Side-chain replacements in a minibinder for a ribonuclease H-like protein

The target is the 14.7 kDa ribonuclease H-like protein from Bacteria candidate phyla, or possibly one domain of it.

Target sequence: MLLLYTDGGSRGNPGPAAIGAVLYSETQQLLDFAAEYKGVLTNNQAEYLGLLAGLDLAKKHANESLTVYMDSELVVKQMKGEYKVKHPDIIPLKAKVDSILVNFSQVNFVHIERAKNKFADKLVNIALDSAANA

Starting binder sequence: QDARLRFSDDDDDEYLERFVERILKFLMEDEDDDFERKFIESMLIILIEKAKDRGNEKLVKKLKKALKEFRRRKKKKKKKKKDKKAA

The predicted pose of the binder on its target:
Amino acid sequence: MLLLYTDGGSRGNPGPAAIGAVLYSETQQLLDFAAEYKGVLTNNQAEYLGLLAGLDLAKKHANESLTVYMDSELVVKQMKGEYKVKHPDIIPLKAKVDSILVNFSQVNFVHIERAKNKFADKLVNIALDSAANA
Amino acid sequence: QDARLRFSDDDDDEYLERFVERILKFLMEDEDDDFERKFIESMLIILIEKAKDRGNEKLVKKLKKALKEFRRRKKKKKKKKKDKKAA
Repeated sequence: MLLLYTDGGSRGNPGPAAIGAVLYSETQQLLDFAAEYKGVLTNNQAEYLGLLAGLDLAKKHANESLTVYMDSELVVKQMKGEYKVKHPDIIPLKAKVDSILVNFSQVNFVHIERAKNKFADKLVNIALDSAANA
Repeated sequence: QDARLRFSDDDDDEYLERFVERILKFLMEDEDDDFERKFIESMLIILIEKAKDRGNEKLVKKLKKALKEFRRRKKKKKKKKKDKKAA
């Protein structure tokens, strides 16, 4: 089983945005990470792009079970089928996520507090700061 | 396109150097969290592997130097913390 933490955030809504993702083994060994400035986006666009970046890391381990931790309750509920995705900017992002999820034997989405998503959040801020001070 | 570690396609070395410097700066600002220090060390090791995979020997050398310096600072801070506790 793989553990994936993702985050996406913007400075403004919309505003300069970045993503962060951290992939662990089931023994909590860090396997990979991603951090990337994405340009001007809304908070929700950034969250979905962060999820996509994280799933790209986990793809190397296809046919494994995956638990995805996010601090966006809305995105978690949408991925669990509890809320419908209606926004035209999010519909194609959700479709991309769904197309990647078929590579895993089982995927669980878990909502966590921001304080528990510390490293993914830090990667977002490092990416934003690195782009701003280029 | 590889979305992992996409720091900038055109300025990989310079952007990665800034990213490494921010990791080290971030570590200096938070000395009390062993989780964070272990995370940063693991990130540097992964960055070295990615630079090797890209064939970027210049970046590999810089990252190995940064990892060595990070480990030296970690040892130094651990000793300083122990000395304060003993006093």

All structures and binding effects here come from calculation rather than measurement.

What does L5K+R22Q+F39R+I46A do to the starting binder? Its R22 hydrogen-bonds to the target's D129 backbone, F39 rests against target V22, L30 and F119, I46 meets target L30 and F33, and L5 has no steady partner. Predicted affinity is lower, so the start remains the current lead. The binder shifts, R39 hydrogen-bonds to target Y5 and Q28, and A46 keeps only L30. The new polar bonds probably fail to repay the lost hydrophobic contact.

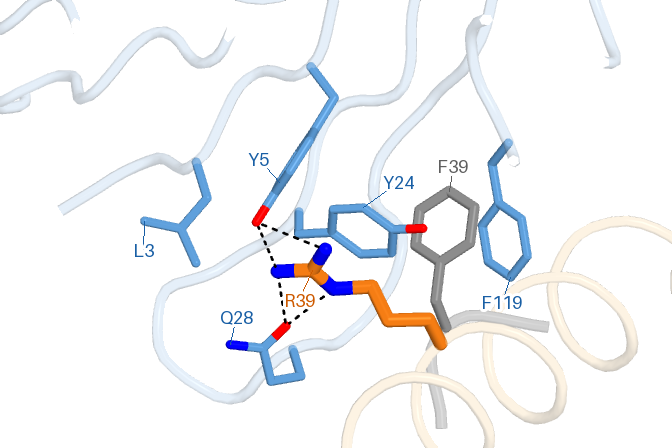
F39R near target Y5, Y24, Q28 and F119, with the old side chain gray, the new one orange and target residues blue. In every panel, a dashed line is a polar contact in that particular model; only those that persist from model to model count as bonds in the text.

What if E36K reverses a binder charge that forms salt bridges with target K118 and K122? The calculation shows no clear preference, and the current lead stays. K36 has no steady contact, but the binder's first helix gains some near target A127, S130 and A131, perhaps offsetting the loss.

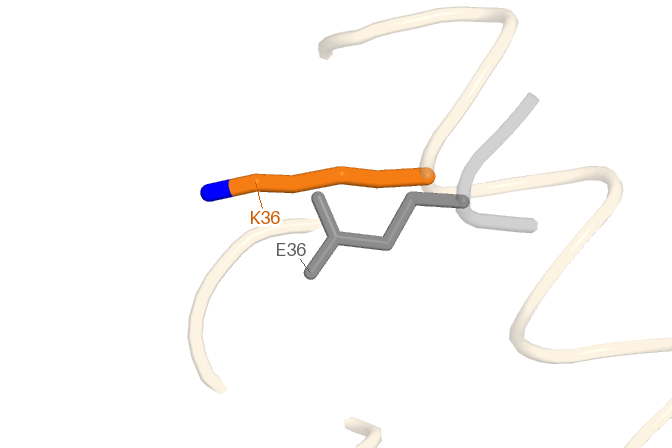
E36K, with no target residue close enough to be drawn.

How does D2S+R6K+F35D+E41V fare? Binder R6 lies against target E36 and F35 against target F119, while D2 and E41 have no steady partners. The modelled interface improves, and this becomes the current lead. K6 and D35 only graze those partners, binder R22 gains target I126, and binder E36 loses its bridge to K118. These contacts do not explain the gain.

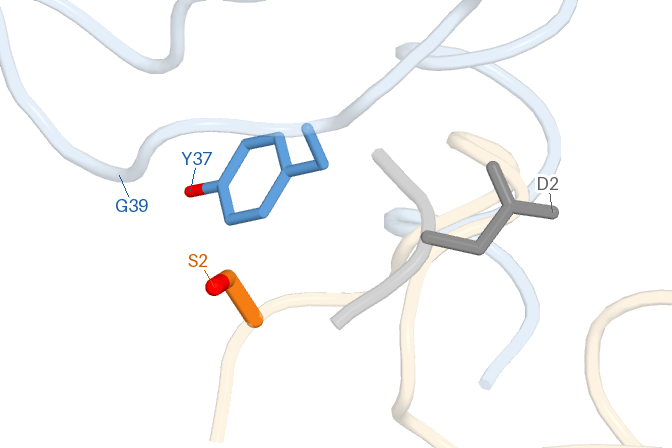
D2S near target Y37 and G39.

What follows from A3L+L5K+D35N+K50V? Binder K50 forms a salt bridge with target D32, while the other three only brush the target. The set is disfavored by the calculation and dropped. L3 reaches target F33, but K5 and V50 have no steady contacts. Losing the D32 bridge is one plausible cost.

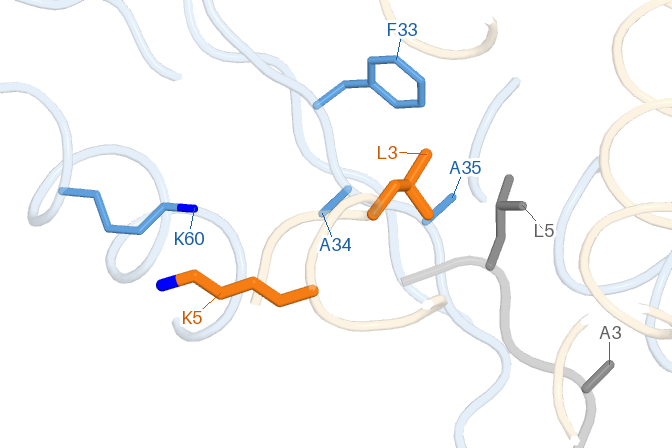
L5K and A3L near target F33, A34, A35 and K60.

Does K6S+Y15L+S42G+M43L make a difference? Binder S42 sits against target L30 and M43 against target F33, with K6 and Y15 in light contact only. Predicted affinity is about the same, so the current lead stands. G42 nearly loses L30, but L43 still meets F33, suggesting that another hydrophobic side chain can serve there.

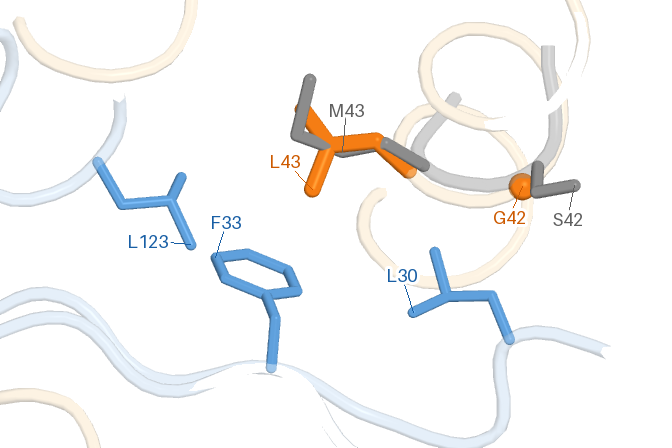
M43L and S42G near target L30, F33 and L123.

What about R18I+I46F+L47V+K50E? Binder R18 touches target A134, I46 and L47 share target F33, I46 also meets L30, and K50 pairs with target D32. The modelled interface deteriorates sharply, and the set is discarded. F46 lies against D32 and F33, but V47 hardly reaches F33 and E50 loses the bridge. Putting an acid where a lysine paired with D32 may be especially costly.

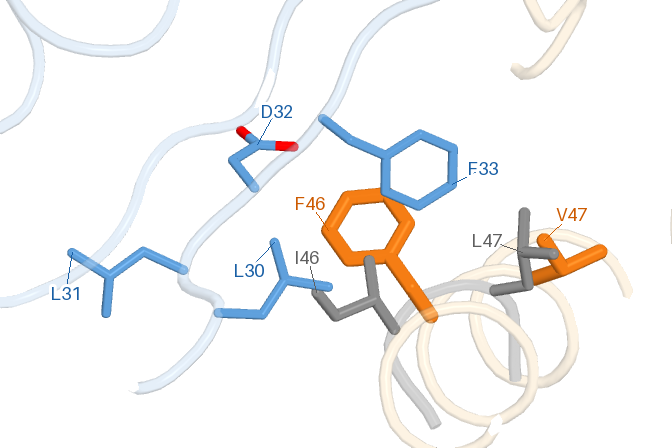
I46F and L47V near target L30, L31, D32 and F33.

How does the binder respond to L5A+Y15L+D35F+F39L? Its F39 contacts target V22, L30 and F119, and the other three touch only lightly. Predicted affinity is lower, leaving the current lead in place. L39 keeps L30 and F119 but trades V22 for Y24, and binder F19 and D33 lose target F33 and K118, respectively. Leucine may fill this hydrophobic patch less well than the ring does.

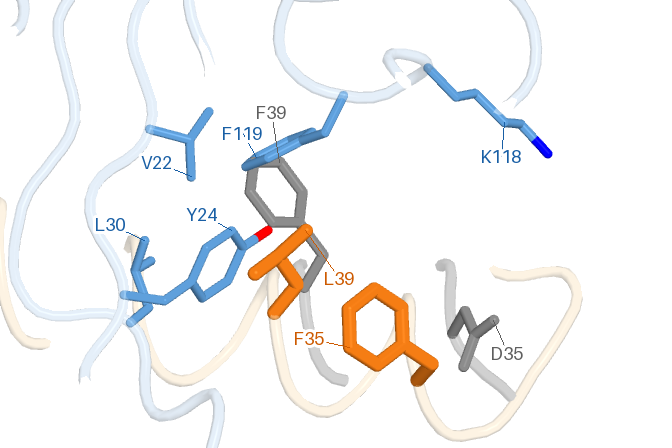
F39L and D35F near target V22, Y24, L30, K118 and F119.

Does R4K matter, given that binder R4 leans on target E36? The modelled interface is about as good as before, and the replacement is not kept. K4 has no steady partner, so this loop contact probably contributes little.

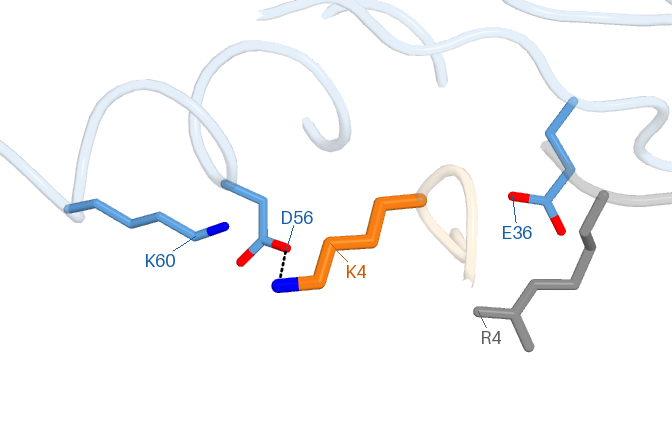
R4K near target E36, D56 and K60.

What happens with Y15N+M43N+I46Q? Binder M43 and I46 cover target F33, I46 also touches L30, and Y15 skims the surface around target A35 and A127. The calculation strongly disfavors the set, and the current lead stays. No reliable binding arrangement emerges, so the new contacts are unknown. Polar amides are probably a poor match for the hydrophobic L30 and F33.

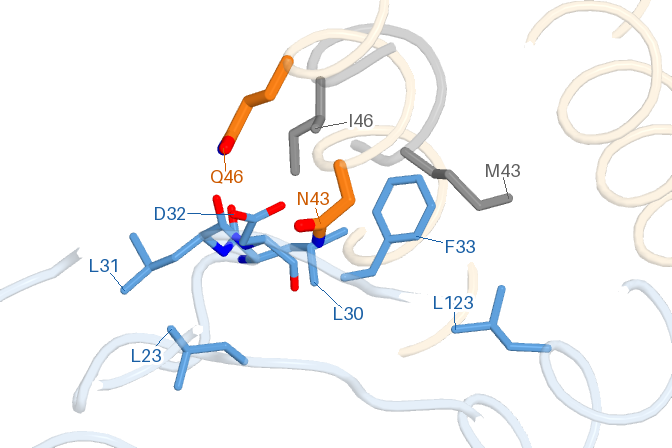
M43N and I46Q, laid onto the earlier design's pose, near target L30, L31, D32 and F33.

Where does R18I+E36D+I46F take the design? Binder R18 touches target A134, E36 meets target F119 and bridges to K122, and I46 contacts target L30 and F33. Predicted affinity is higher, making this the current lead. The binder shifts: F46 spans target L30 through F33, D36 bridges to both K118 and K122, and I18 has no steady contact. Binder L5 gains target I126 and A127, and R22 hydrogen-bonds to S130. The broader packing and added bridge may both help. R18I and I46F also appeared in the sixth trial, so their effect seems to depend on the accompanying replacements.

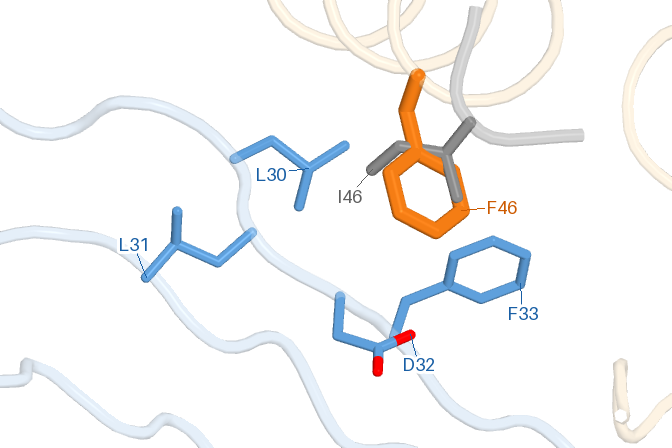
I46F near target L30, L31, D32 and F33.

What does F26E do to a binder position that rests on target I126 and D129? Predicted affinity hardly moves, and the current lead is retained. E26 still meets I126, although its charge sits near the like charge of D129, and binder I23 gains I126 too. The ring appears dispensable.

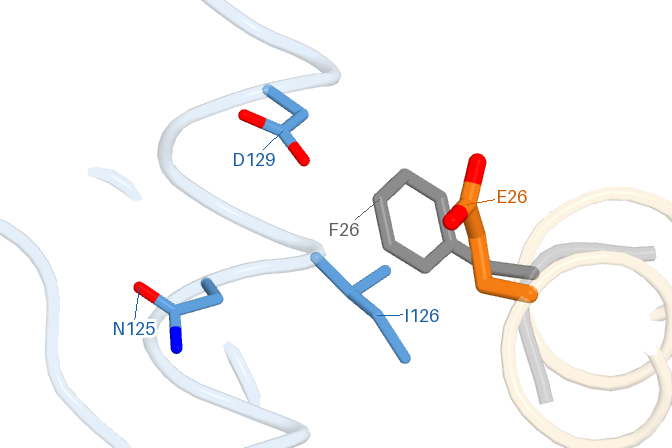
F26E near target N125, I126 and D129.

How does K6R+D36N+K85G+A86K compare? Binder K6 touches target E36 and shares a backbone hydrogen bond with A35, D36 bridges to target K118 and K122, and the tail positions have no steady contacts. Predicted affinity is much lower, and the set is dropped. R6 keeps the backbone bond, but neutral N36 loses both bridges, a likely cost. Binder L27 and D30 also lose contacts with target I126 and K122, respectively.

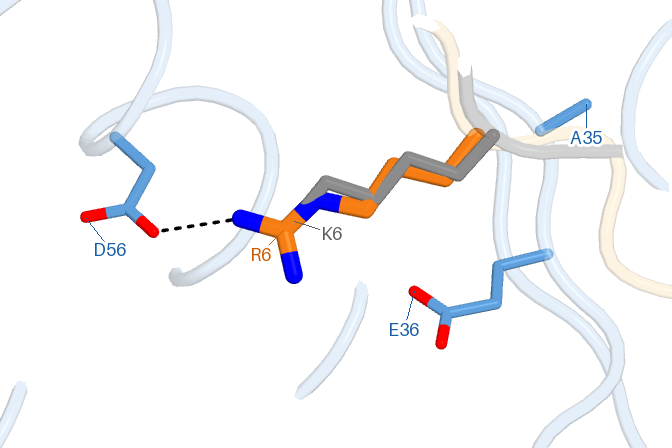
K6R near target A35, E36 and D56.

What comes of I23L+D36A+D83Y+K84V? Binder I23 meets target F33, D36 pairs with target K118 and K122, and the tail residues again lack steady partners. The modelled interface deteriorates greatly, so the current lead stays. In a shifted pose, L23 meets target I126 instead, A36 touches F119 without any salt bridge, and binder R22 loses its bond to S130. The missing acid is again a suspect, although E36K was tolerated in the starting design.

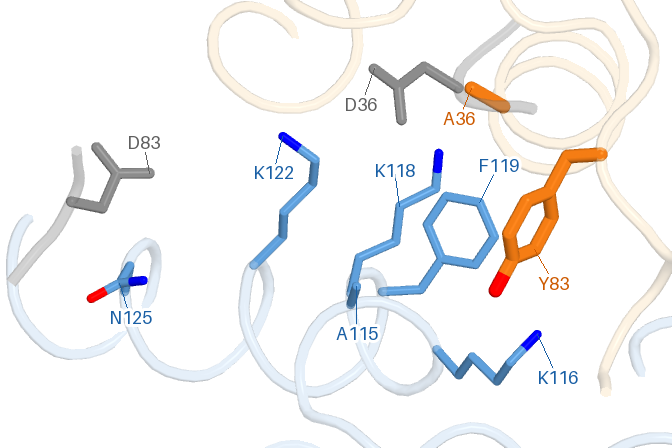
D36A and D83Y near target K116, K118, F119, K122 and N125.

What is the effect of R22F+L27M+K85R+A87D? Binder R22 hydrogen-bonds to target S130, L27 lies against target I126, and the tail positions have no steady contacts. This set is heavily disfavored by the calculation and left behind. F22 touches S130 without a hydrogen bond, and M27 only brushes I126 and its neighbors. Either change could weaken the hold on this target helix.

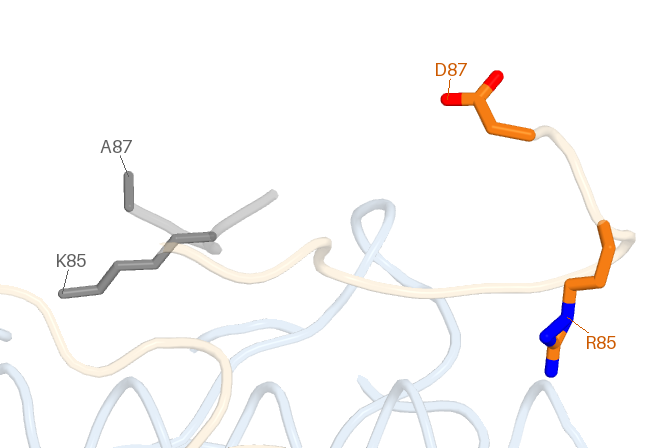
K85R and A87D, with no target residue close enough to be drawn.

What if F26G removes the binder side chain lying on target I126 and D129? The modelled interface improves, and the variant becomes the current lead. G26 scarcely touches I126, while binder L27 gains target K122, and K6 exchanges its backbone bond to target A35 for a salt bridge with E36. Since glutamate here changed little, the benefit may come from removing bulk and letting neighbors settle, despite glycine's usual cost in a helix.

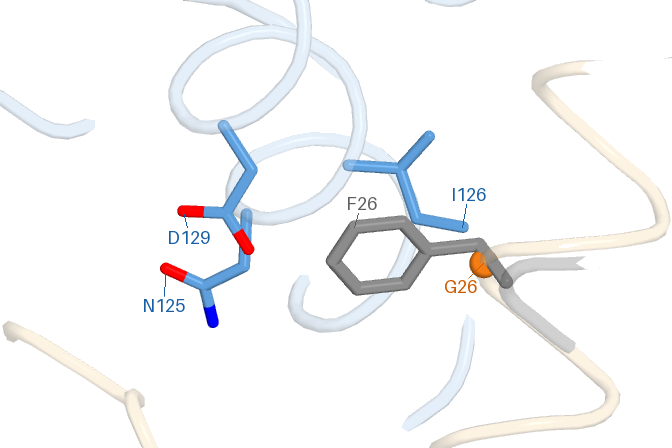
F26G near target N125, I126 and D129.

How does Y15M+R22L+M28R turn out? Of these binder residues, only R22 has a steady contact, its hydrogen bond to target S130. Predicted affinity is far lower, and the current lead stands. L22 touches S130 but cannot bond to it, and binder K6, I23 and L27 lose target E36, F33 and K122, respectively. Every trial replacing R22 fares worse, which suggests that it matters, though it is never changed alone.

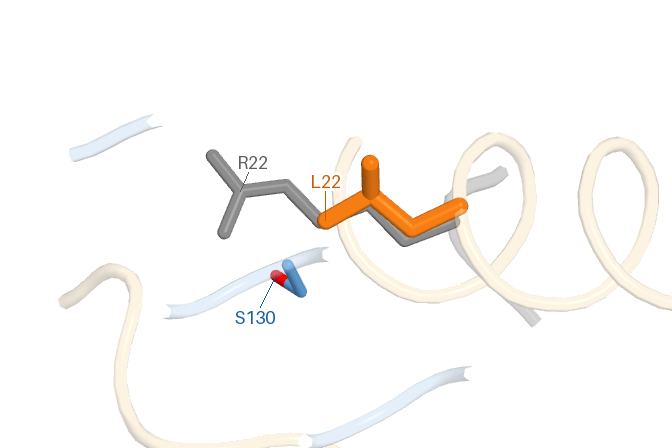
R22L near target S130.

The best design overall carries D2S+R6K+R18I+F26G+F35D+E36D+E41V+I46F. Its predicted affinity is far higher than the start's, and its interface is modelled with confidence.

Final binder sequence: QSARLKFSDDDDDEYLEIFVERILKGLMEDEDDDDDRKFIVSMLIFLIEKAKDRGNEKLVKKLKKALKEFRRRKKKKKKKKKDKKAA

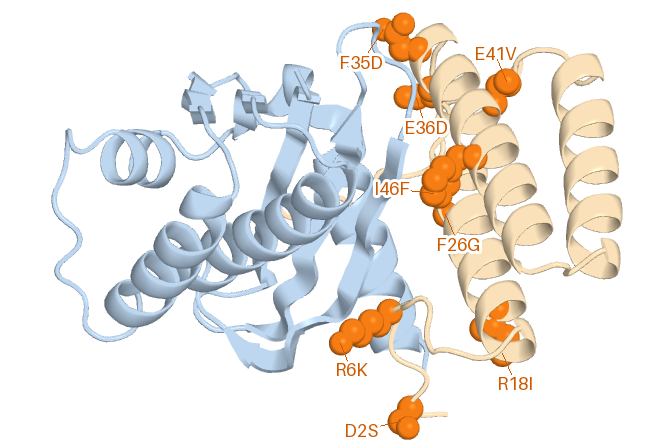
The whole final complex, with the target pale blue, the binder pale orange and side chains that differ from the start as orange spheres.

What does this target want from a binder? The predictions favor a hydrophobic center, with binder F19, I23, M43, F46 and L47 around target F33, M43 and F46 also covering L30, and F39 against V22 and F119. Leucine appears acceptable at binder position 43. Binder L5 and L27 supply aliphatic contact with target I126, while glycine is preferred at position 26.

Around that center, the predictions favor acids at binder positions 30, 33 and 36 facing target K118 and K122, arginine at 22 bonding to target S130, and lysine at 6 pairing with target E36. They argue against polar residues at 39, 43 and 46, hydrophobic ones at 22, neutral ones at 36, and giving up the lysine at 50. Those warnings come from combined replacements and remain inferences, as F26G is the only gain traced to a single replacement.